# Binding a MerR family regulator

An arginine stood on one of the target's helices, with a tyrosine next in the chain. Its side chain offered two kinds of surface: a charged tip that could pair with acids, and a hydrocarbon stem against which other residues could rest. The target was a MerR family transcriptional regulator from Lactobacillaceae, possibly a single domain of it, and the binder was a helical miniprotein of 69 residues.

Target sequence: MKRIKAIAAELNISADTIRYYEKIGALPAIPRDKNGIRYFDQQTIQWIIFVKNLKDAGVALSAIAEYVELAEDGDNTIPDRKNILINQRAKTVAKIKSLQKTLDVIDKKIENYDLISRDLR

Starting binder sequence: SLSQEESNRLFRRLKAISKELGDREDAAEARLAREGPGSPEGRRARAEIDALDEELEALALIIHALFHQ

Predicted starting complex, target first:
Amino acid sequence: MKRIKAIAAELNISADTIRYYEKIGALPAIPRDKNGIRYFDQQTIQWIIFVKNLKDAGVALSAIAEYVELAEDGDNTIPDRKNILINQRAKTVAKIKSLQKTLDVIDKKIENYDLISRDLR
Amino acid sequence: SLSQEESNRLFRRLKAISKELGDREDAAEARLAREGPGSPEGRRARAEIDALDEELEALALIIHALFHQ
Repeated sequence: MKRIKAIAAELNISADTIRYYEKIGALPAIPRDKNGIRYFDQQTIQWIIFVKNLKDAGVALSAIAEYVELAEDGDNTIPDRKNILINQRAKTVAKIKSLQKTLDVIDKKIENYDLISRDLR
Repeated sequence: SLSQEESNRLFRRLKAISKELGDREDAAEARLAREGPGSPEGRRARAEIDALDEELEALALIIHALFHQ
């Protein structure tokens, strides 16, 4: 049975971050064994991966928490959940464009240093 | 109002405390598994786990408020 420390290491996320996500509702409540100790079944692991991926993509944790709350309310909230994801998709597209501009600046700096290095030889 | 250097030192200190408390919780969980929840030693381990879990939750909120927004 895997514990929070092992899961944190496997997913490259700190244990304090997993605790924080659970506390603010960005994860469903993590199941507890007969001794009251958190255990991480496959569904819980998939939720942590989902939250980590969305947060890494720039999705606000409050939006993720709203999604989780709606998911717990049942199938009648599917349109609202879809709208949350559509809005976050738009924000992700904007971030991709911004990162491409940054990469272009870096690439030009690298190219310029390559030219300078050749001229010095 | 903290400098970047002071902020980095504070972050490292808080993460170190979190690791220490997590290691203590792991040890208490091992004692609970070994001694059983019905034994006096198991009940003490259970109480320690509960206290450490509350401290670790509070520490996670502090770290996020200061460094992760």

Every structure and every effect on binding described here was computed, not measured. Each candidate carried one or two replacements in the binder and was compared with the incumbent, the best design up to that point. The starting design could not be placed on the target with confidence.

## Helix 1 and the target's N terminus

The Glu29Met candidate was predicted to bind more tightly than the starting design. A credible complex emerged, with the methionine lying against target Arg3 and Ile37. A flexible, nonpolar side chain probably suited the isoleucine and the arginine's stem better than a carboxylate did, although there was no reliable earlier pose for comparison. This candidate became the incumbent.

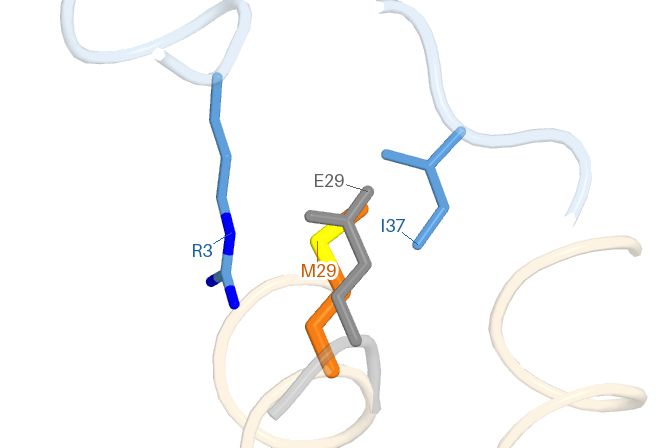
Glu29Met is shown beside target Arg3 and Ile37, with the old side chain in gray, the new one in orange and target residues in blue. Each close-up shows one of several predicted models, with close polar atoms joined by dashes; the text goes by what most predictions agree on, which may be fewer bonds.

As a result of Asp26Glu, predicted affinity increased. The aspartate had formed a salt bridge with target Lys5, whereas the glutamate rested against both Lys5 and Arg3. Its extra methylene apparently provided useful reach while keeping a negative charge near these basic residues. Glu26 was carried forward.

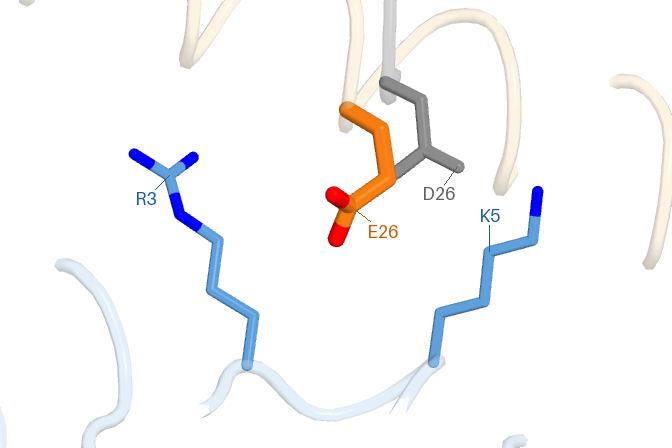
Asp26Glu is shown with target Arg3 and Lys5.

## The face around target Arg19 and Tyr20

For the candidate combining Glu25Gln and Ala60Gln, modelled binding deteriorated sharply, and no trustworthy pose remained. Binder Glu25 had paired with target Arg19, and binder Ala60 had sat against target Asp16. One replacement removed a charge and the other added bulk where a methyl group had fitted. Either could have been responsible, and neither was kept.

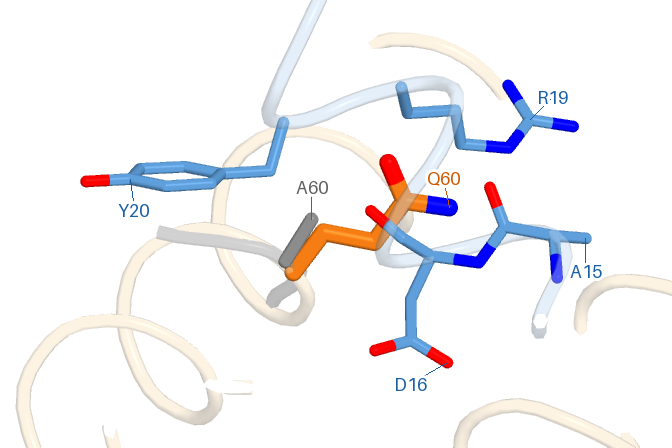
Ala60Gln, laid onto the earlier design's pose, is shown among target Ala15, Asp16, Arg19 and Tyr20.

When Glu57Val was introduced, the computed verdict was essentially no change. The glutamate had both touched target Lys23 and formed a salt bridge with it. Valine gave up the charge pair but lay against Lys23 and Arg19, so nonpolar contact may have made up for the loss. The incumbent kept Glu57.

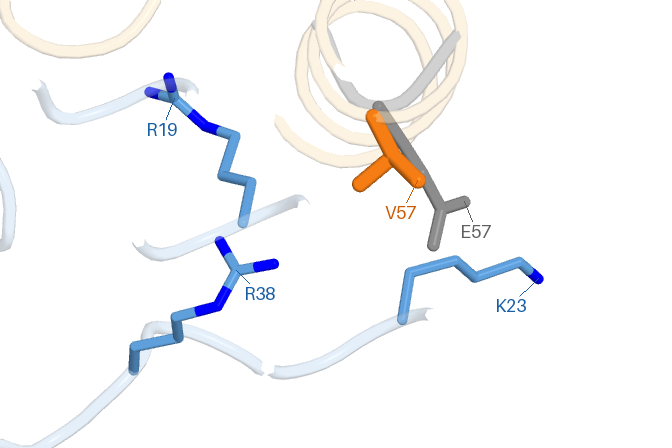
Glu57Val is shown with target Arg19, Lys23 and Arg38.

The candidate with Leu56Met and Leu61Lys was judged far worse in predicted binding, and its placement became uncertain. Binder Leu56 had leaned on target Arg19, and binder Leu61 on target Tyr20 and Lys23. Putting a lysine beside Lys23 plausibly caused repulsion, but the methionine's share could not be separated out. Both leucines stayed.

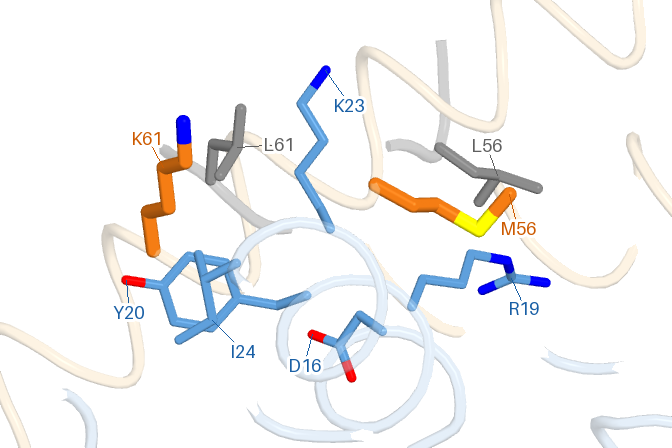
Leu61Lys and Leu56Met are shown near target Asp16, Arg19, Tyr20, Lys23 and Ile24.

With His64Phe, predicted binding went down steeply. The histidine had rested on target Tyr20, and with phenylalanine there was no dependable complex. Another aromatic ring might seem a natural partner for tyrosine, but histidine's smaller size or its polar nitrogens may have mattered. His64 was retained.

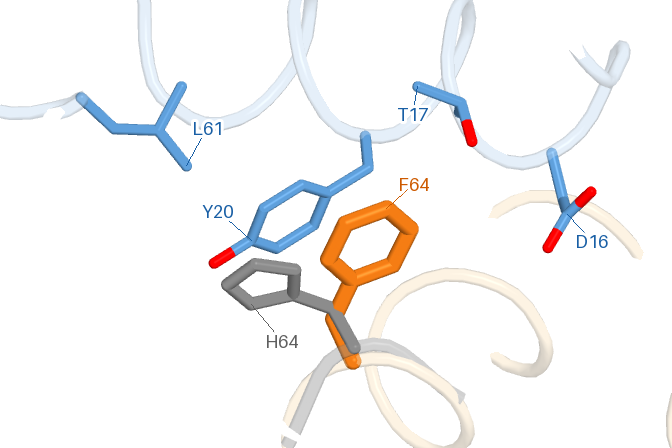
His64Phe is shown with the target's Asp16, Thr17, Tyr20 and Leu61.

The Asp53Trp candidate was expected to bind less tightly than the incumbent. The aspartate had formed salt bridges with target Arg19, Arg32 and Arg38, which tryptophan exchanged for packing against Ile4, Arg19 and Arg38. Elsewhere, binder Glu57 lost its salt bridge to target Lys23, binder Arg46 came close to the like charge of target Arg32, and contacts around target Asn35 and Ile37 shifted. A large ring seemed a poor substitute for an acid among clustered arginines, and it was not adopted.

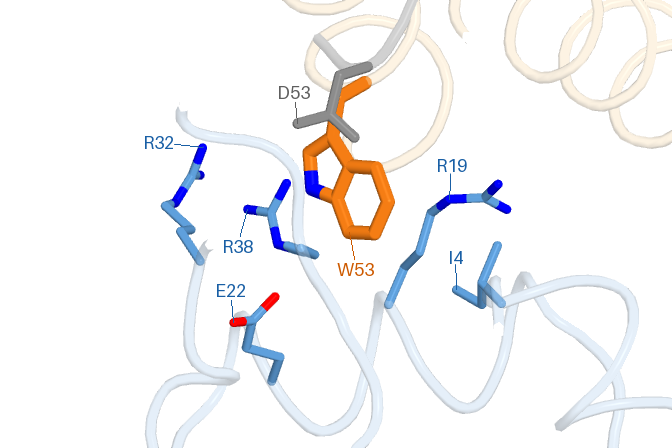
Asp53Trp is shown among target Ile4, Arg19, Glu22, Arg32 and Arg38.

Leu61Glu lowered the computed affinity. Like the leucine, the glutamate lay against target Tyr20 and Lys23, and it even added a salt bridge to the lysine. The cost of drawing a carboxylate out of water and onto a largely nonpolar surface probably outweighed that new pairing. Leu61 remained in the incumbent.

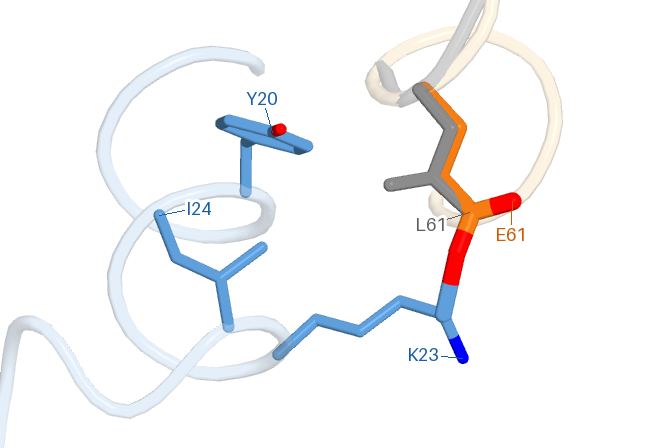
Leu61Glu is shown beside target Tyr20, Lys23 and Ile24.

For Glu25Val together with Asp53Glu, the model indicated weaker binding. Valine made no lasting contact with the target where binder Glu25 had paired with Arg19. The longer acid at binder position 53 still reached target Arg19 and Arg38 but no longer engaged Arg32. Each site therefore lost a charge interaction, and the decline could not be assigned to either alone. The pair was set aside.

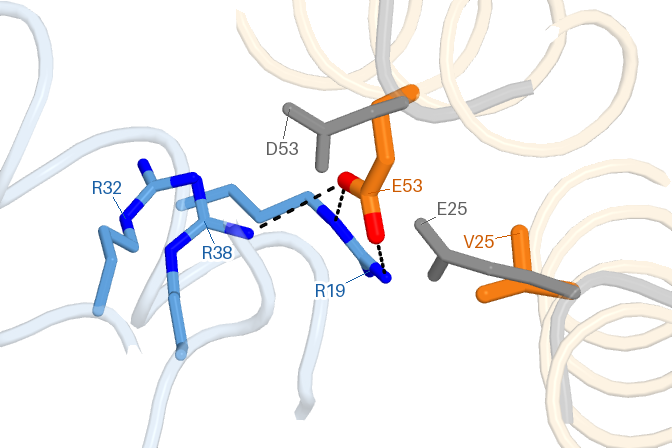
Asp53Glu and Glu25Val are shown with target Arg19, Arg32 and Arg38.

Once His64Glu was introduced, the predicted verdict was severe impairment. The binder no longer settled reliably on the target, where the histidine had met Tyr20. Since neither an acid nor a nonpolar ring had served here, the site appeared to need histidine's particular mix of flat shape and polarity. His64 again stayed.

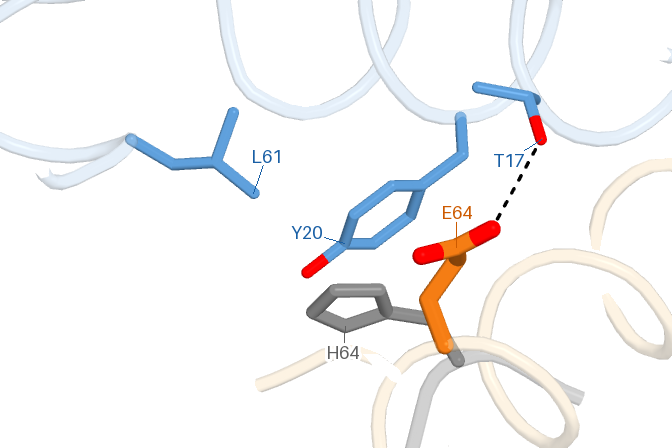
His64Glu is shown with the target's Thr17, Tyr20 and Leu61.

## The flanks of the site

The Lys15Ser candidate was rated far worse than the incumbent in modelled binding and yielded no convincing pose. The lysine had made a hydrogen bond to target Ser14 and a salt bridge with target Asp16, an acidic spot on a mostly basic surface. Serine, short and uncharged, presumably could supply neither the reach nor the complementary charge. Lys15 was kept.

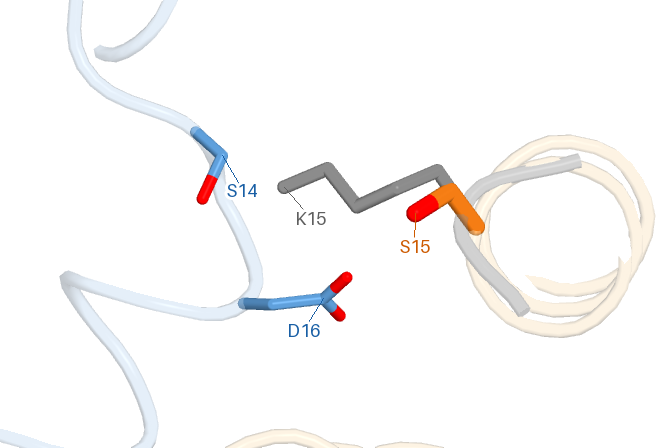
Lys15Ser is shown next to target Ser14 and Asp16.

With Glu26Asp and Leu32Ala, expected binding fell a long way, and the complex became doubtful. The first replacement undid the earlier lengthening of the side chain that met target Arg3 and Lys5, while the second trimmed a leucine that had rested on target Asn35. Aspartate had previously supported a pose, hinting that the leucine mattered too, though it was never changed alone. Neither replacement was carried forward.

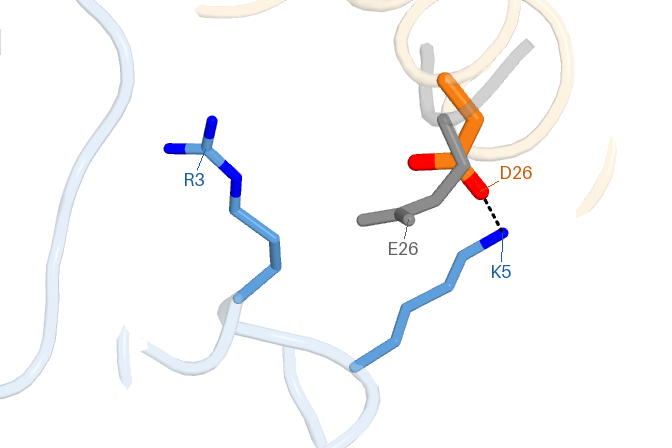
Glu26Asp is shown with target Arg3 and Lys5.

The candidate carrying Pro37Tyr and Glu57Lys was predicted to bind much less tightly, with no secure placement. Binder Pro37, in the loop between the helices, had only grazed target Asn35, whereas binder Glu57 had paired with target Lys23. Reversing that charge could well have been harsher than removing it with valine, but replacing the proline might also have disturbed the loop. The incumbent stood.

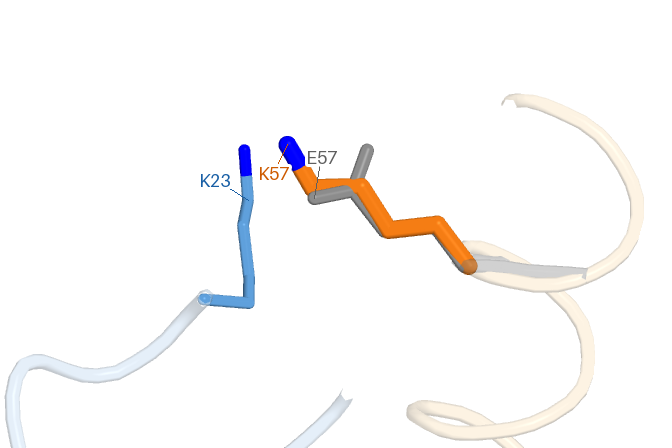
Glu57Lys, superposed on the earlier design's pose, is shown facing target Lys23.

As a result of Ala30Asp and Leu61Met, computed affinity increased greatly. The alanine had scarcely reached target Arg3, but the aspartate formed a salt bridge with it, and binder Glu26 now did so as well. Methionine preserved the leucine's packing against target Tyr20 and Lys23. The acids gathered around Arg3 offered the more visible explanation, although a better fit by methionine could also have contributed. Both replacements entered the new incumbent.

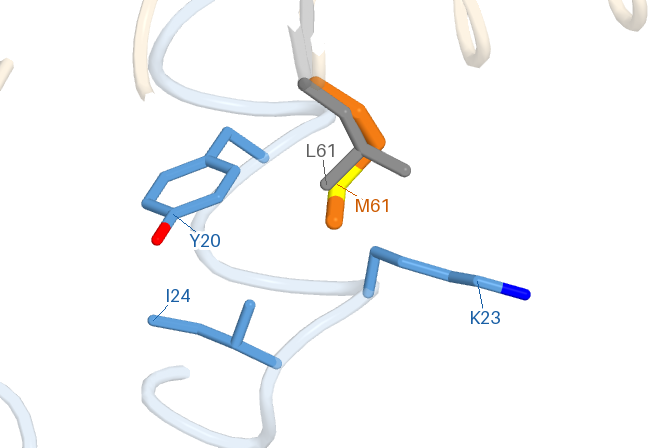
Leu61Met is shown against target Tyr20, Lys23 and Ile24.

## The surroundings of target Arg19

For the Glu25Tyr candidate, predicted binding deteriorated drastically. The glutamate had formed a salt bridge with target Arg19, and with tyrosine in its place the pose could no longer be trusted. The charge was gone and a bulky ring had to be accommodated, but without a reliable structure the cause remained open. Glu25 stayed.

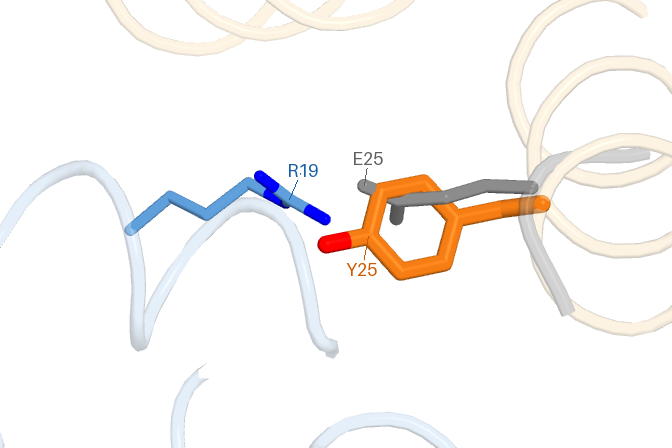
Glu25Tyr, laid over the earlier design's pose, is shown beside target Arg19.

When Ala60Arg was introduced, the computed verdict was a large loss of binding, with no well-defined complex. The alanine had sat against target Asp16, so an arginine might have looked like a ready salt-bridge partner. More likely, the position lay too close to the target helix to admit a long side chain, a reading also consistent with the earlier glutamine candidate. Ala60 was retained.

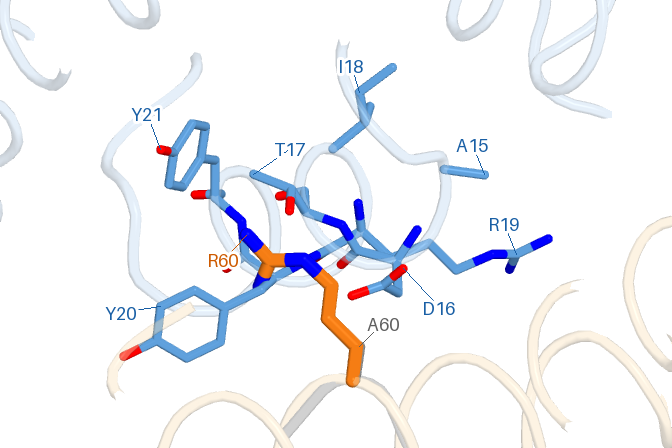
Ala60Arg, placed on the earlier design's pose, is shown against the target stretch from Ala15 to Tyr21.

The Leu56Phe candidate was judged far worse in predicted binding. Phenylalanine extended the leucine's contact with target Arg19 to Ala15 and Asp16, and binder Ser18 gained a hydrogen bond to target Asp16. However, binder Asp53 lost its salt bridges to target Arg32 and Arg38, and binder Arg46 stopped packing against target Asn35. The ring seemed to shift the binder, gaining local contact at the expense of the arginine cluster. Leu56 stayed.

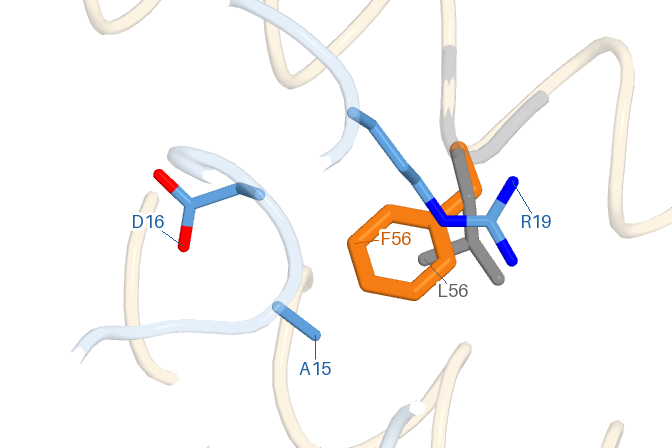
Leu56Phe is shown with target Ala15, Asp16 and Arg19.

With Arg46Lys and Glu57Asp, modelled binding went up. The lysine did what the arginine had done, resting on target Asn35 and hydrogen bonding to its backbone. The aspartate kept the glutamate's interactions with target Lys23 and added salt bridges to Arg19 and Arg38, while binder Asp53 gained a backbone hydrogen bond with target Arg19. The shorter acid may have sat more centrally among the positive charges, though its effect was not isolated. This candidate became the incumbent.

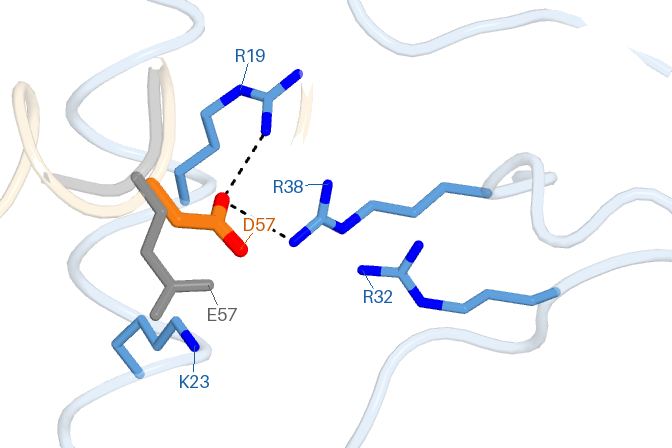
Glu57Asp is shown among target Arg19, Lys23, Arg32 and Arg38.

The Glu25Leu candidate was predicted to bind about as tightly as the incumbent. Leucine merely brushed target Arg19, where glutamate had formed a salt bridge, and binder Lys15 stopped packing against target Asp16. The bridge thus seemed dispensable, at least now that binder Asp57 also engaged Arg19. The contacts did not explain why leucine was tolerated when tyrosine had not been. The incumbent kept Glu25.

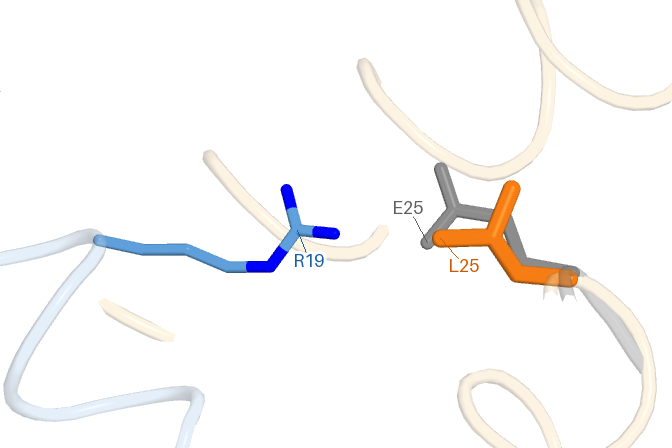
Glu25Leu is shown beside target Arg19.

## The interface as a whole

The best design carried Asp26Glu, Glu29Met, Ala30Asp, Arg46Lys, Glu57Asp and Leu61Met. It was predicted to bind far better than the starting design, through a confidently modelled interface.

Final binder sequence: SLSQEESNRLFRRLKAISKELGDREEAAMDRLAREGPGSPEGRRAKAEIDALDEELDALAMIIHALFHQ

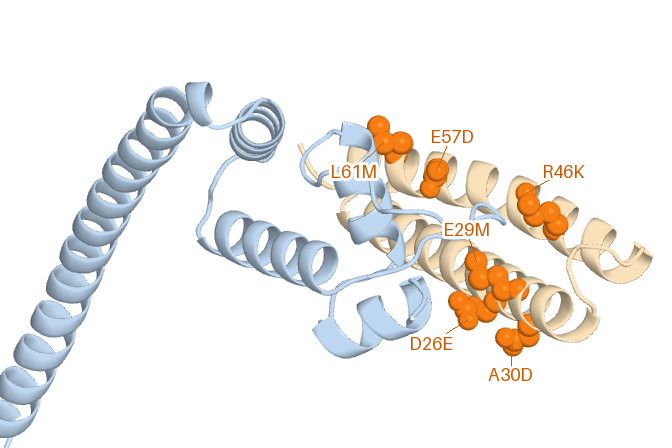
The final complex is shown with the target in pale blue, the binder in pale orange and the side chains that differ from the start as orange spheres.

The predictions favored well-placed acids against this largely basic surface. At the center, binder Asp53 paired with target Arg19, Arg32 and Arg38, and binder Asp57 with target Arg19, Lys23 and Arg38. Near the target's N terminus, binder Glu26 and Asp30 engaged Arg3, and binder Asp23 engaged Lys5. Target Asp16 called for the opposite charge, supplied by binder Lys15.

Between the charges, the predictions favored close packing by side chains of modest size. Binder Met29 and Ile49 covered target Ile37, and binder Leu56 rested on target Arg19. Around target Tyr20, the preferred binder residues were a small alanine at 60, a nonpolar methionine at 61 and histidine at 64. Binder Leu32 and Lys46 held target Asn35.

The changes to avoid, by the same predictions, were large rings at binder positions 25, 53 and 56, long side chains at 60, charge at 61, phenylalanine or glutamate at 64, and loss of the lysine at 15. Added contact was not enough in itself, and the predictions favored side chains that fitted their own site while leaving the charge network around target Arg19 intact.